User: A methionine sits on a strand of my target, beside a helix rich in lysine and arginine. How does my nanobody meet that patch? The target is a putative Se/S carrier protein-like domain-containing protein.

Target: MKYLATFYTHFDATKYHKYIRKKGAMASLKPMPRKLSSSCGSCVVFTMAGELPLEELLTADVERLYQVDGDDYLLLGENE

Starting nanobody: QVQLQESGGGLVQPGGSLRLSCAASGSSVRLADVGWYRQAPGKQRELVAAITDGGSPNYADSVKGRFTISRDNAKNTVYLQMNSLKPEDTAVYYCTAMAGGSLDPYWGQGTQVTVSS

Model: The structures and outcomes here are all computed predictions, and none is measured in an assay. Numbering is sequential along each chain, with no antibody scheme.

That methionine, target M26, lies against binder D33, L47 and A50. Binder D33 also forms a salt bridge with target R21, whose backbone accepts a hydrogen bond from binder T52. In CDR3, L103 and D104 hydrogen-bond to target S28, and D104 pairs with target K30.

User: Taking the best design so far as the parent sequence each time, does Y59->L in the binder bring about stronger binding?

Model: Yes, stronger binding is predicted, and this candidate becomes the parent sequence. Either side chain at this CDR2 position only grazes target A49 and G50, so local contacts don't explain the gain. Elsewhere, binder M98 and L103 reach target R21 and H17 respectively, while binder T52 lets go of R21 and binder D33 leaves M26.

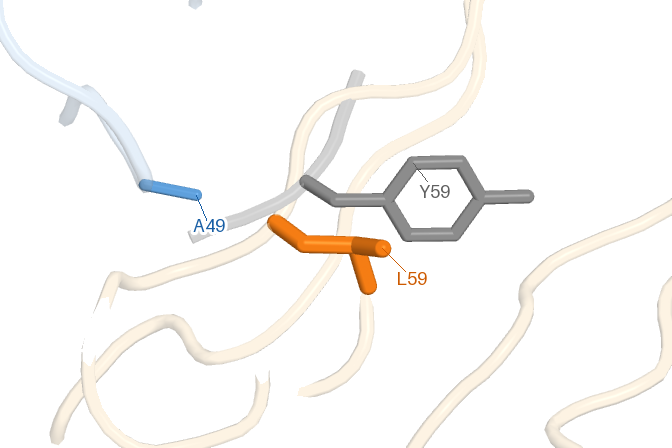
Y59->L near target A49, with the old side chain gray, the new one orange and the target blue. Here and below, any dashes link polar atoms that lie close in one sampled model; a bond that most other predictions lack is treated as absent in the text.

User: Should I expect L59->M to boost binding?

Model: No, expect no change. Methionine skims target A49 and G50 just as leucine does, so the parent sequence keeps L59.

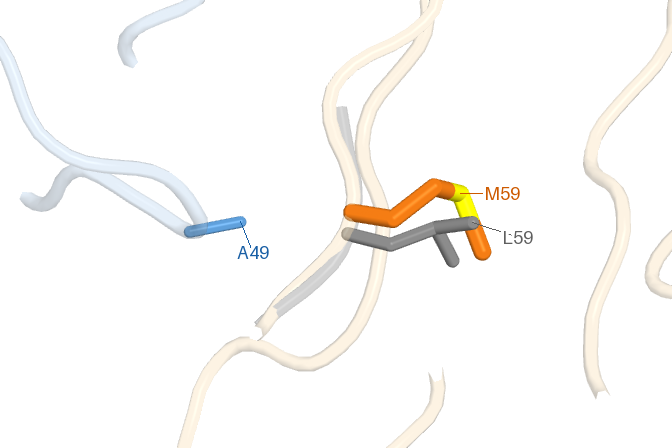
L59->M near target A49.

User: Would ordering S56->G give me a better binder than I have now?

Model: Yes, a better binder is predicted, and G56 carries forward. The CDR2 serine has no lasting contact, whereas glycine brushes target K22 and G24. Binder T52 regains its bond to the target R21 backbone and binder D33 returns to target M26, although some CDR3 contacts go. Having no side chain, glycine may let the loop settle against the end of the helix.

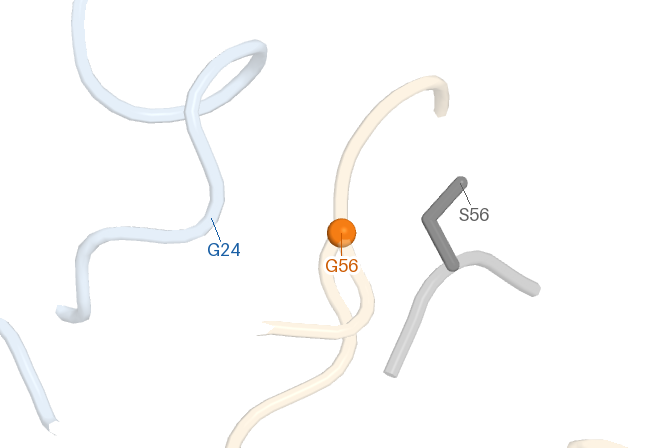
S56->G near target G24.

User: How would P57->I/M98->L change the interaction with the target?

Model: It is predicted to strengthen it, and both replacements stay. Isoleucine lightly touches target K23 and G24, where proline has no steady contact. In CDR3, leucine keeps methionine's hydrophobic contact with target M26 but drops A27, and binder N58 now rests against target M48. Removing proline may relax CDR2, but neither replacement can be credited alone.

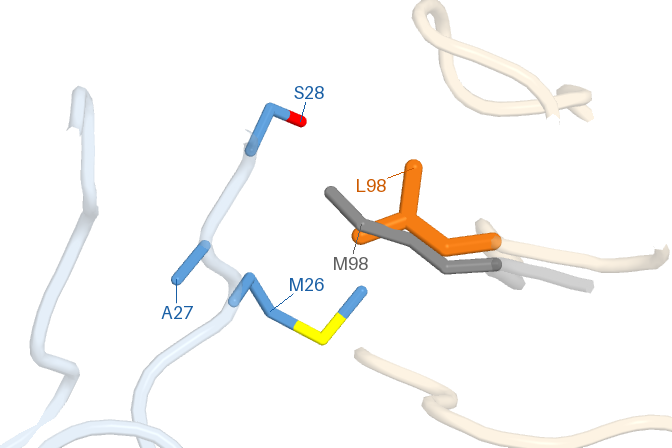
M98->L with target M26, A27 and S28.

User: Does G54->L/L59->Y/L103->T bring about stronger binding than the parent sequence?

Model: Yes, modelled binding is stronger, making this the new parent sequence. Binder G54 has no steady partner, but leucine lies along target K18, R21 and K22, whose long aliphatic stems can suit a hydrophobic neighbor. Binder D53 also gains a salt bridge with R21. Positions 59 and 103 keep their backbone hydrogen bonds to target G50 and S28. The contacts point toward L54, though its effect is not isolated.

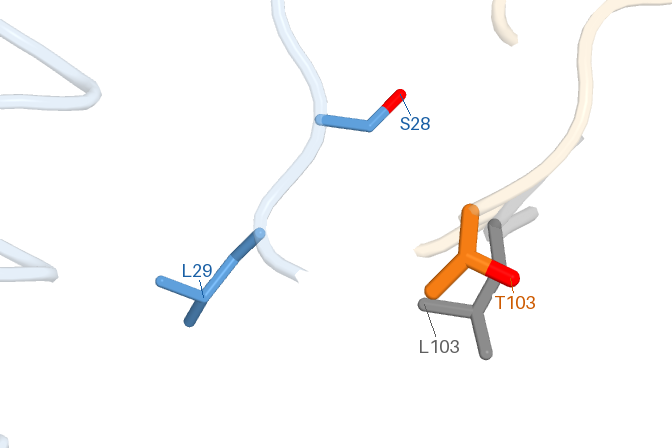
L103->T with target S28 and L29.

User: Should I expect G56->Y/N58->D/Y59->F to boost binding?

Model: No, expect a steep decline, with no reliable placement on the target. In the parent sequence, G56 sits close to target R21 through G24, N58 hydrogen-bonds to the backbone of target A49 and G50, and Y59 pairs backbones with G50. Tyrosine may crowd the helix end, and aspartate lacks asparagine's hydrogen-bond donor, but the causes cannot be separated. None is kept.

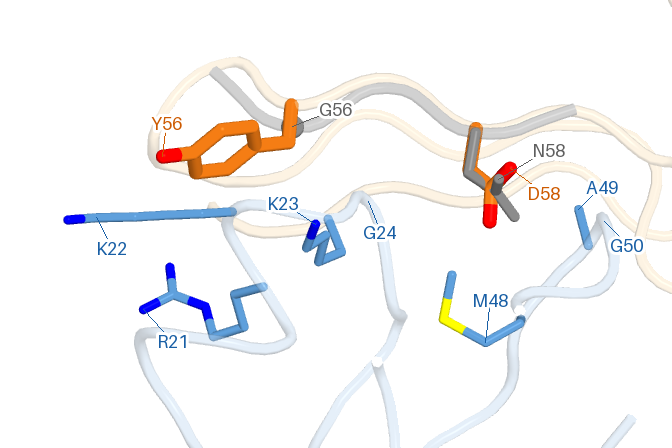
N58->D and G56->Y, laid onto the parent sequence's pose, with target R21 through G24 and M48 through G50.

User: Would ordering D104->E give me a better binder?

Model: No, an equivalent one is predicted, so D104 stays. Both acids form the salt bridge with target K30, whose flexibility probably absorbs the extra length.

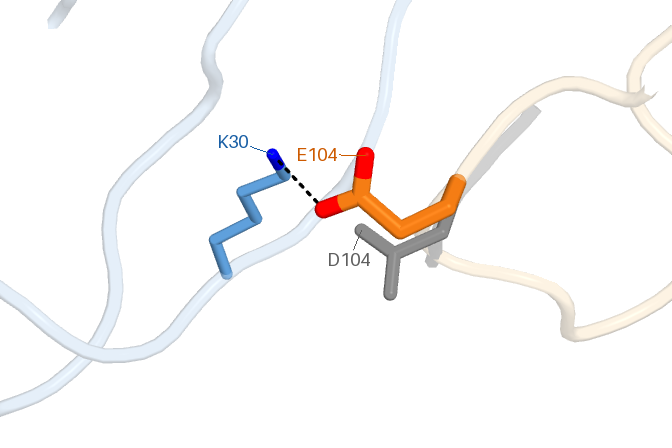
D104->E with target K30.

User: How would L54->F/G56->L/L98->M change the interaction?

Model: It is expected to weaken it greatly, and the candidate is dropped. No dependable complex emerges to show what becomes of binder L54's contacts with the target helix or L98's with target M26. Added bulk at binder positions 54 and 56, both facing that helix, is a plausible cause.

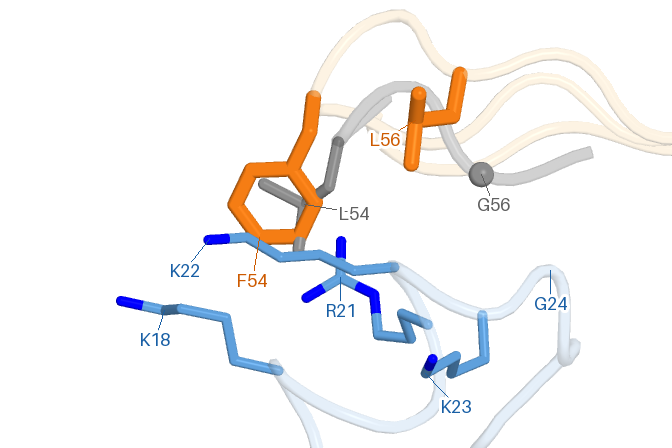
L54->F and G56->L with target K18 and R21 through G24.

User: Does G100->E bring about stronger binding?

Model: No, predicted binding matches the parent sequence, which stays. Neither residue at this CDR3 position holds on to the target, so the new charge finds no partner there.

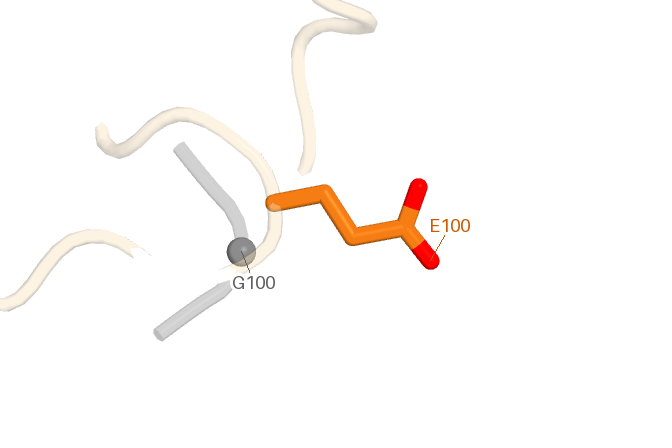
G100->E, with no target residue close enough to draw.

User: Should I expect a boost from R30->S?

Model: No, expect no change. This CDR1 position makes no lasting contact either way, which may be why shedding a positive charge doesn't help against this basic site. R30 remains.

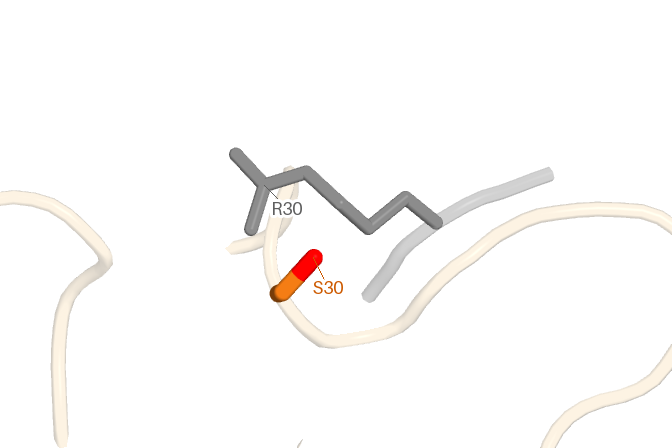
R30->S, with the old binder laid onto the new pose and no target residue near enough to draw.

User: Would ordering G35->S/I57->S/T103->V give me a better binder?

Model: No, a far worse one is predicted, so it is set aside. Binder S35 presses against target M26, which glycine only grazes, and binder L47 loses its contact with that methionine. Position 57 still skims target K23 and G24, while V103 lacks threonine's backbone bond to target S28. Crowding at M26 may shift the binder, though any of these replacements could contribute.

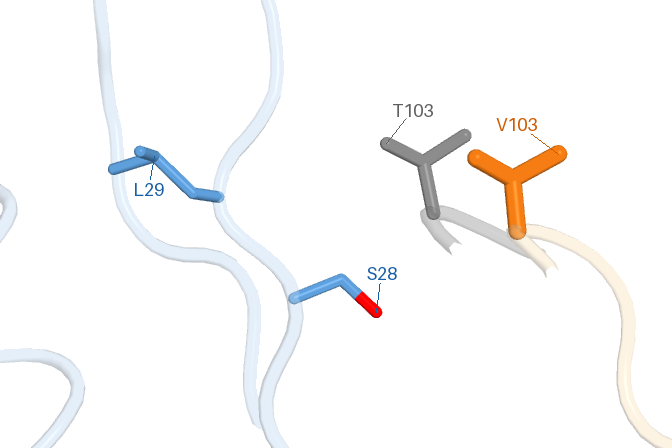
T103->V with target S28 and L29.

User: How would T52->V/N58->Q/L98->R change the interaction?

Model: It would weaken it severely in the prediction, leaving no trustworthy bound arrangement, so the parent sequence stands. Each replacement is suspect. Valine lacks the hydroxyl that presumably links binder T52 to the target R21 backbone. Glutamine may overshoot asparagine's bonds to target A49 and G50, and arginine puts a charge where leucine covers target M26.

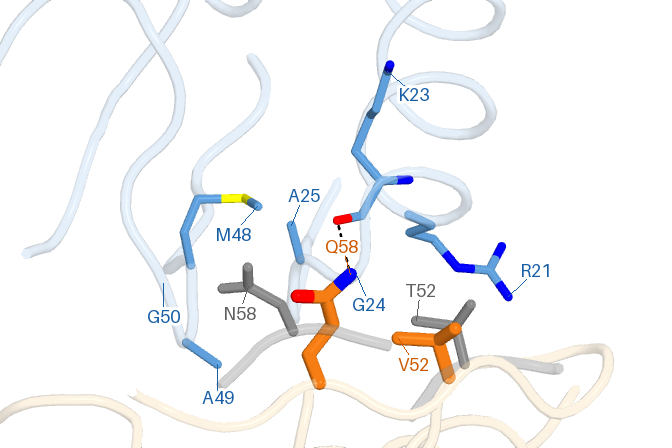
N58->Q and T52->V with target R21, K23 through A25 and M48 through G50.

User: Does A50->L/L98->V/T103->W bring about stronger binding?

Model: No, computed binding weakens sharply, and none carries forward. Binder L50 spreads beyond alanine's contact with target M26 to G24, A25 and M48, while binder V98 still meets M26. Tryptophan keeps the backbone bond to target S28 and adds L29, K30 and P31. Yet binder L47 again loses M26, suggesting that the added contacts come at the cost of the fit around the methionine.

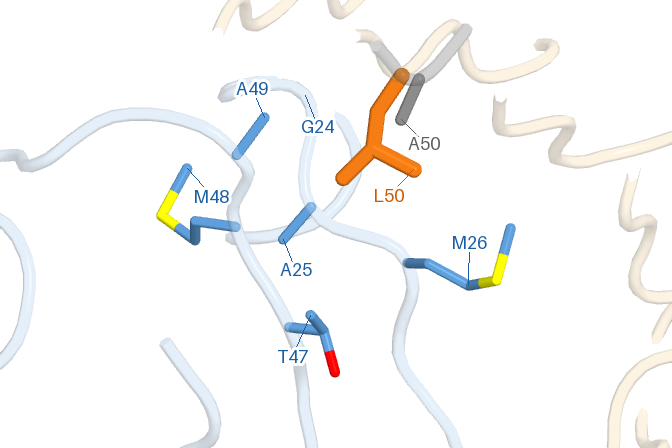
A50->L with target G24 through M26 and T47 through A49.

User: Should I expect T103->L to boost binding?

Model: No, expect no change, and T103 stays. The bond to target S28 comes from the binder's backbone, which leucine supplies equally well. This suggests threonine contributes little to the earlier gain from G54->L/L59->Y/L103->T.

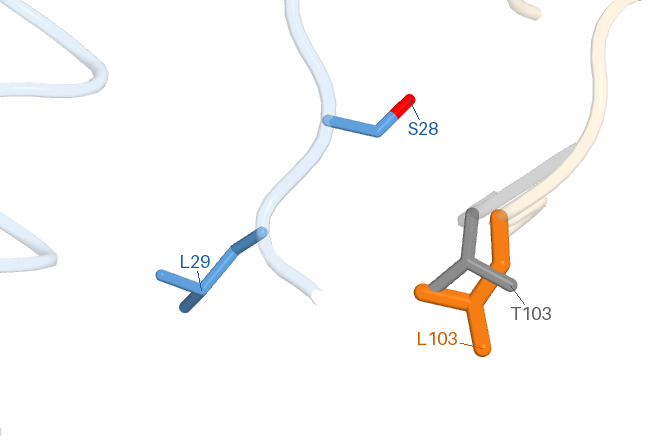
T103->L with target S28 and L29.

User: Would ordering D104->N give me a better binder?

Model: No, the prediction is an equivalent binder, so D104 remains. The neutral amide gives up the salt bridge to target K30, and binder D61 comes near the like-charged target E51. The bridge seems to add little, as is common for ion pairs open to water.

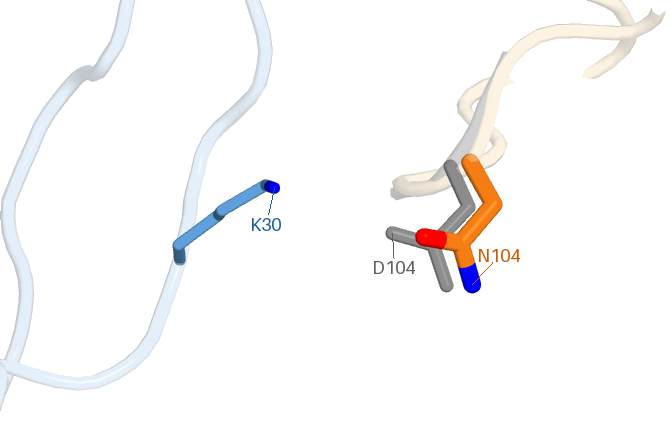
D104->N with target K30.

User: How would N58->D/Y59->T/D104->Y change the interaction?

Model: It is predicted to weaken it drastically, with no credible docked structure, and the candidate is discarded. Binder D104's bridge to target K30 already looks dispensable, so suspicion falls more on positions 58 and 59, which in the parent sequence bond to the target backbone around A49 and G50. N58->D again accompanies a large loss, though never on its own.

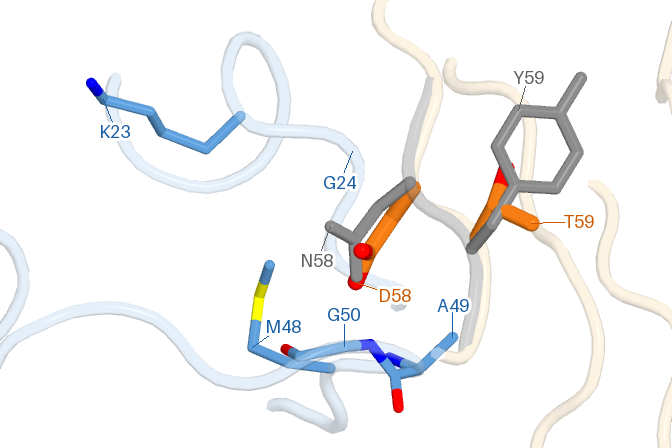
N58->D and Y59->T, laid onto the parent sequence's pose, with target K23, G24 and M48 through G50.

User: Does G56->E bring about stronger binding?

Model: No, predicted binding is far weaker, so G56 stays. Glycine lies just against target R21 through G24, and with glutamate the binder cannot be placed with any certainty. An acid might seem suited to that basic stretch, but tight space or a backbone shape that favors glycine probably matters more.

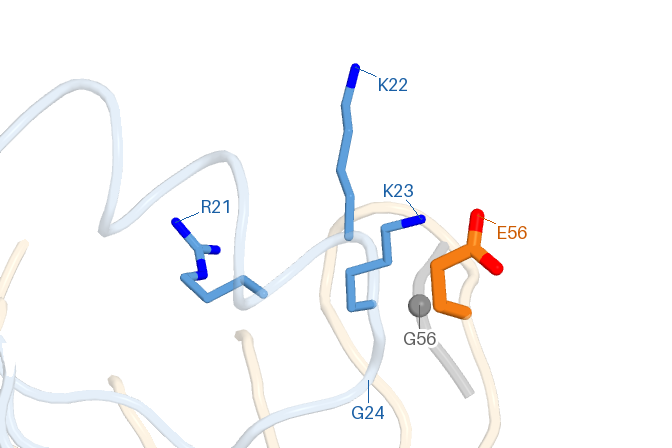
G56->E with target R21, K22, K23 and G24.

User: Should I expect G100->E/D104->E to boost binding?

Model: No, expect no change, as with each separately. Binder position 100 stays free of the target and E104 preserves the bridge to target K30. Neither is adopted.

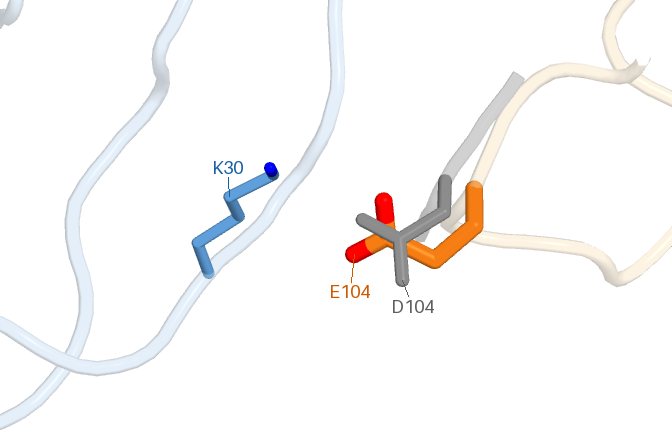
D104->E with target K30.

User: Would ordering G56->H give me a better binder?

Model: No, a much worse one is predicted, and glycine is retained. Histidine leans on target K22 where glycine only brushes it, but binder T52 loses its bond to target R21, binder L54 leaves target K18, and binder L47 leaves target M26. A side chain here seems to pry other contacts apart.

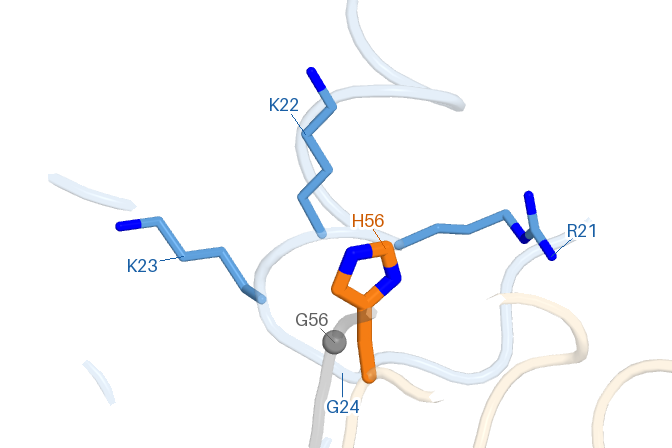
G56->H with target R21, K22, K23 and G24.

User: Which design comes out best overall?

Model: The one carrying G54->L/S56->G/P57->I/M98->L/L103->T, with position 59 back to tyrosine. It is predicted to bind far better than the starting nanobody, and its interface is modelled with confidence.

Final sequence: QVQLQESGGGLVQPGGSLRLSCAASGSSVRLADVGWYRQAPGKQRELVAAITDLGGINYADSVKGRFTISRDNAKNTVYLQMNSLKPEDTAVYYCTALAGGSTDPYWGQGTQVTVSS

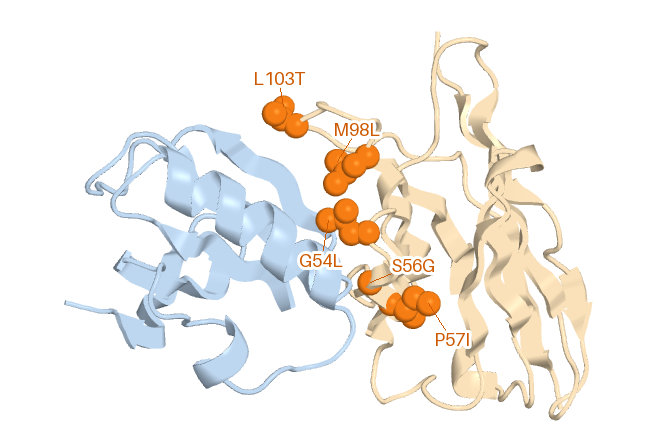
The whole final complex, with the target pale blue, the binder pale orange and side chains that differ from the start as orange spheres.

User: What does this target want from a binder?

Model: The predictions favor a snug, mostly hydrophobic seat for target M26, with leucines at binder positions 47 and 98 and small residues at 35 and 50. For the target's helix, they favor binder acids D33 and D53 against R21, a hydroxyl at 52, an aliphatic side chain at 54 and, most clearly, glycine at 56. Binder N58's amide and Y59's backbone hold the target around A49 and G50. Apart from glycine 56, these preferences rest on contacts and combined replacements.

Binder positions 30 and 100 tolerate the replacements tried, 103 accepts threonine or leucine, and 104 need not be charged. The predictions argue against a side chain at 56 and, less directly, against altering N58, placing a charge at 98, or adding bulk that separates binder L47 from target M26.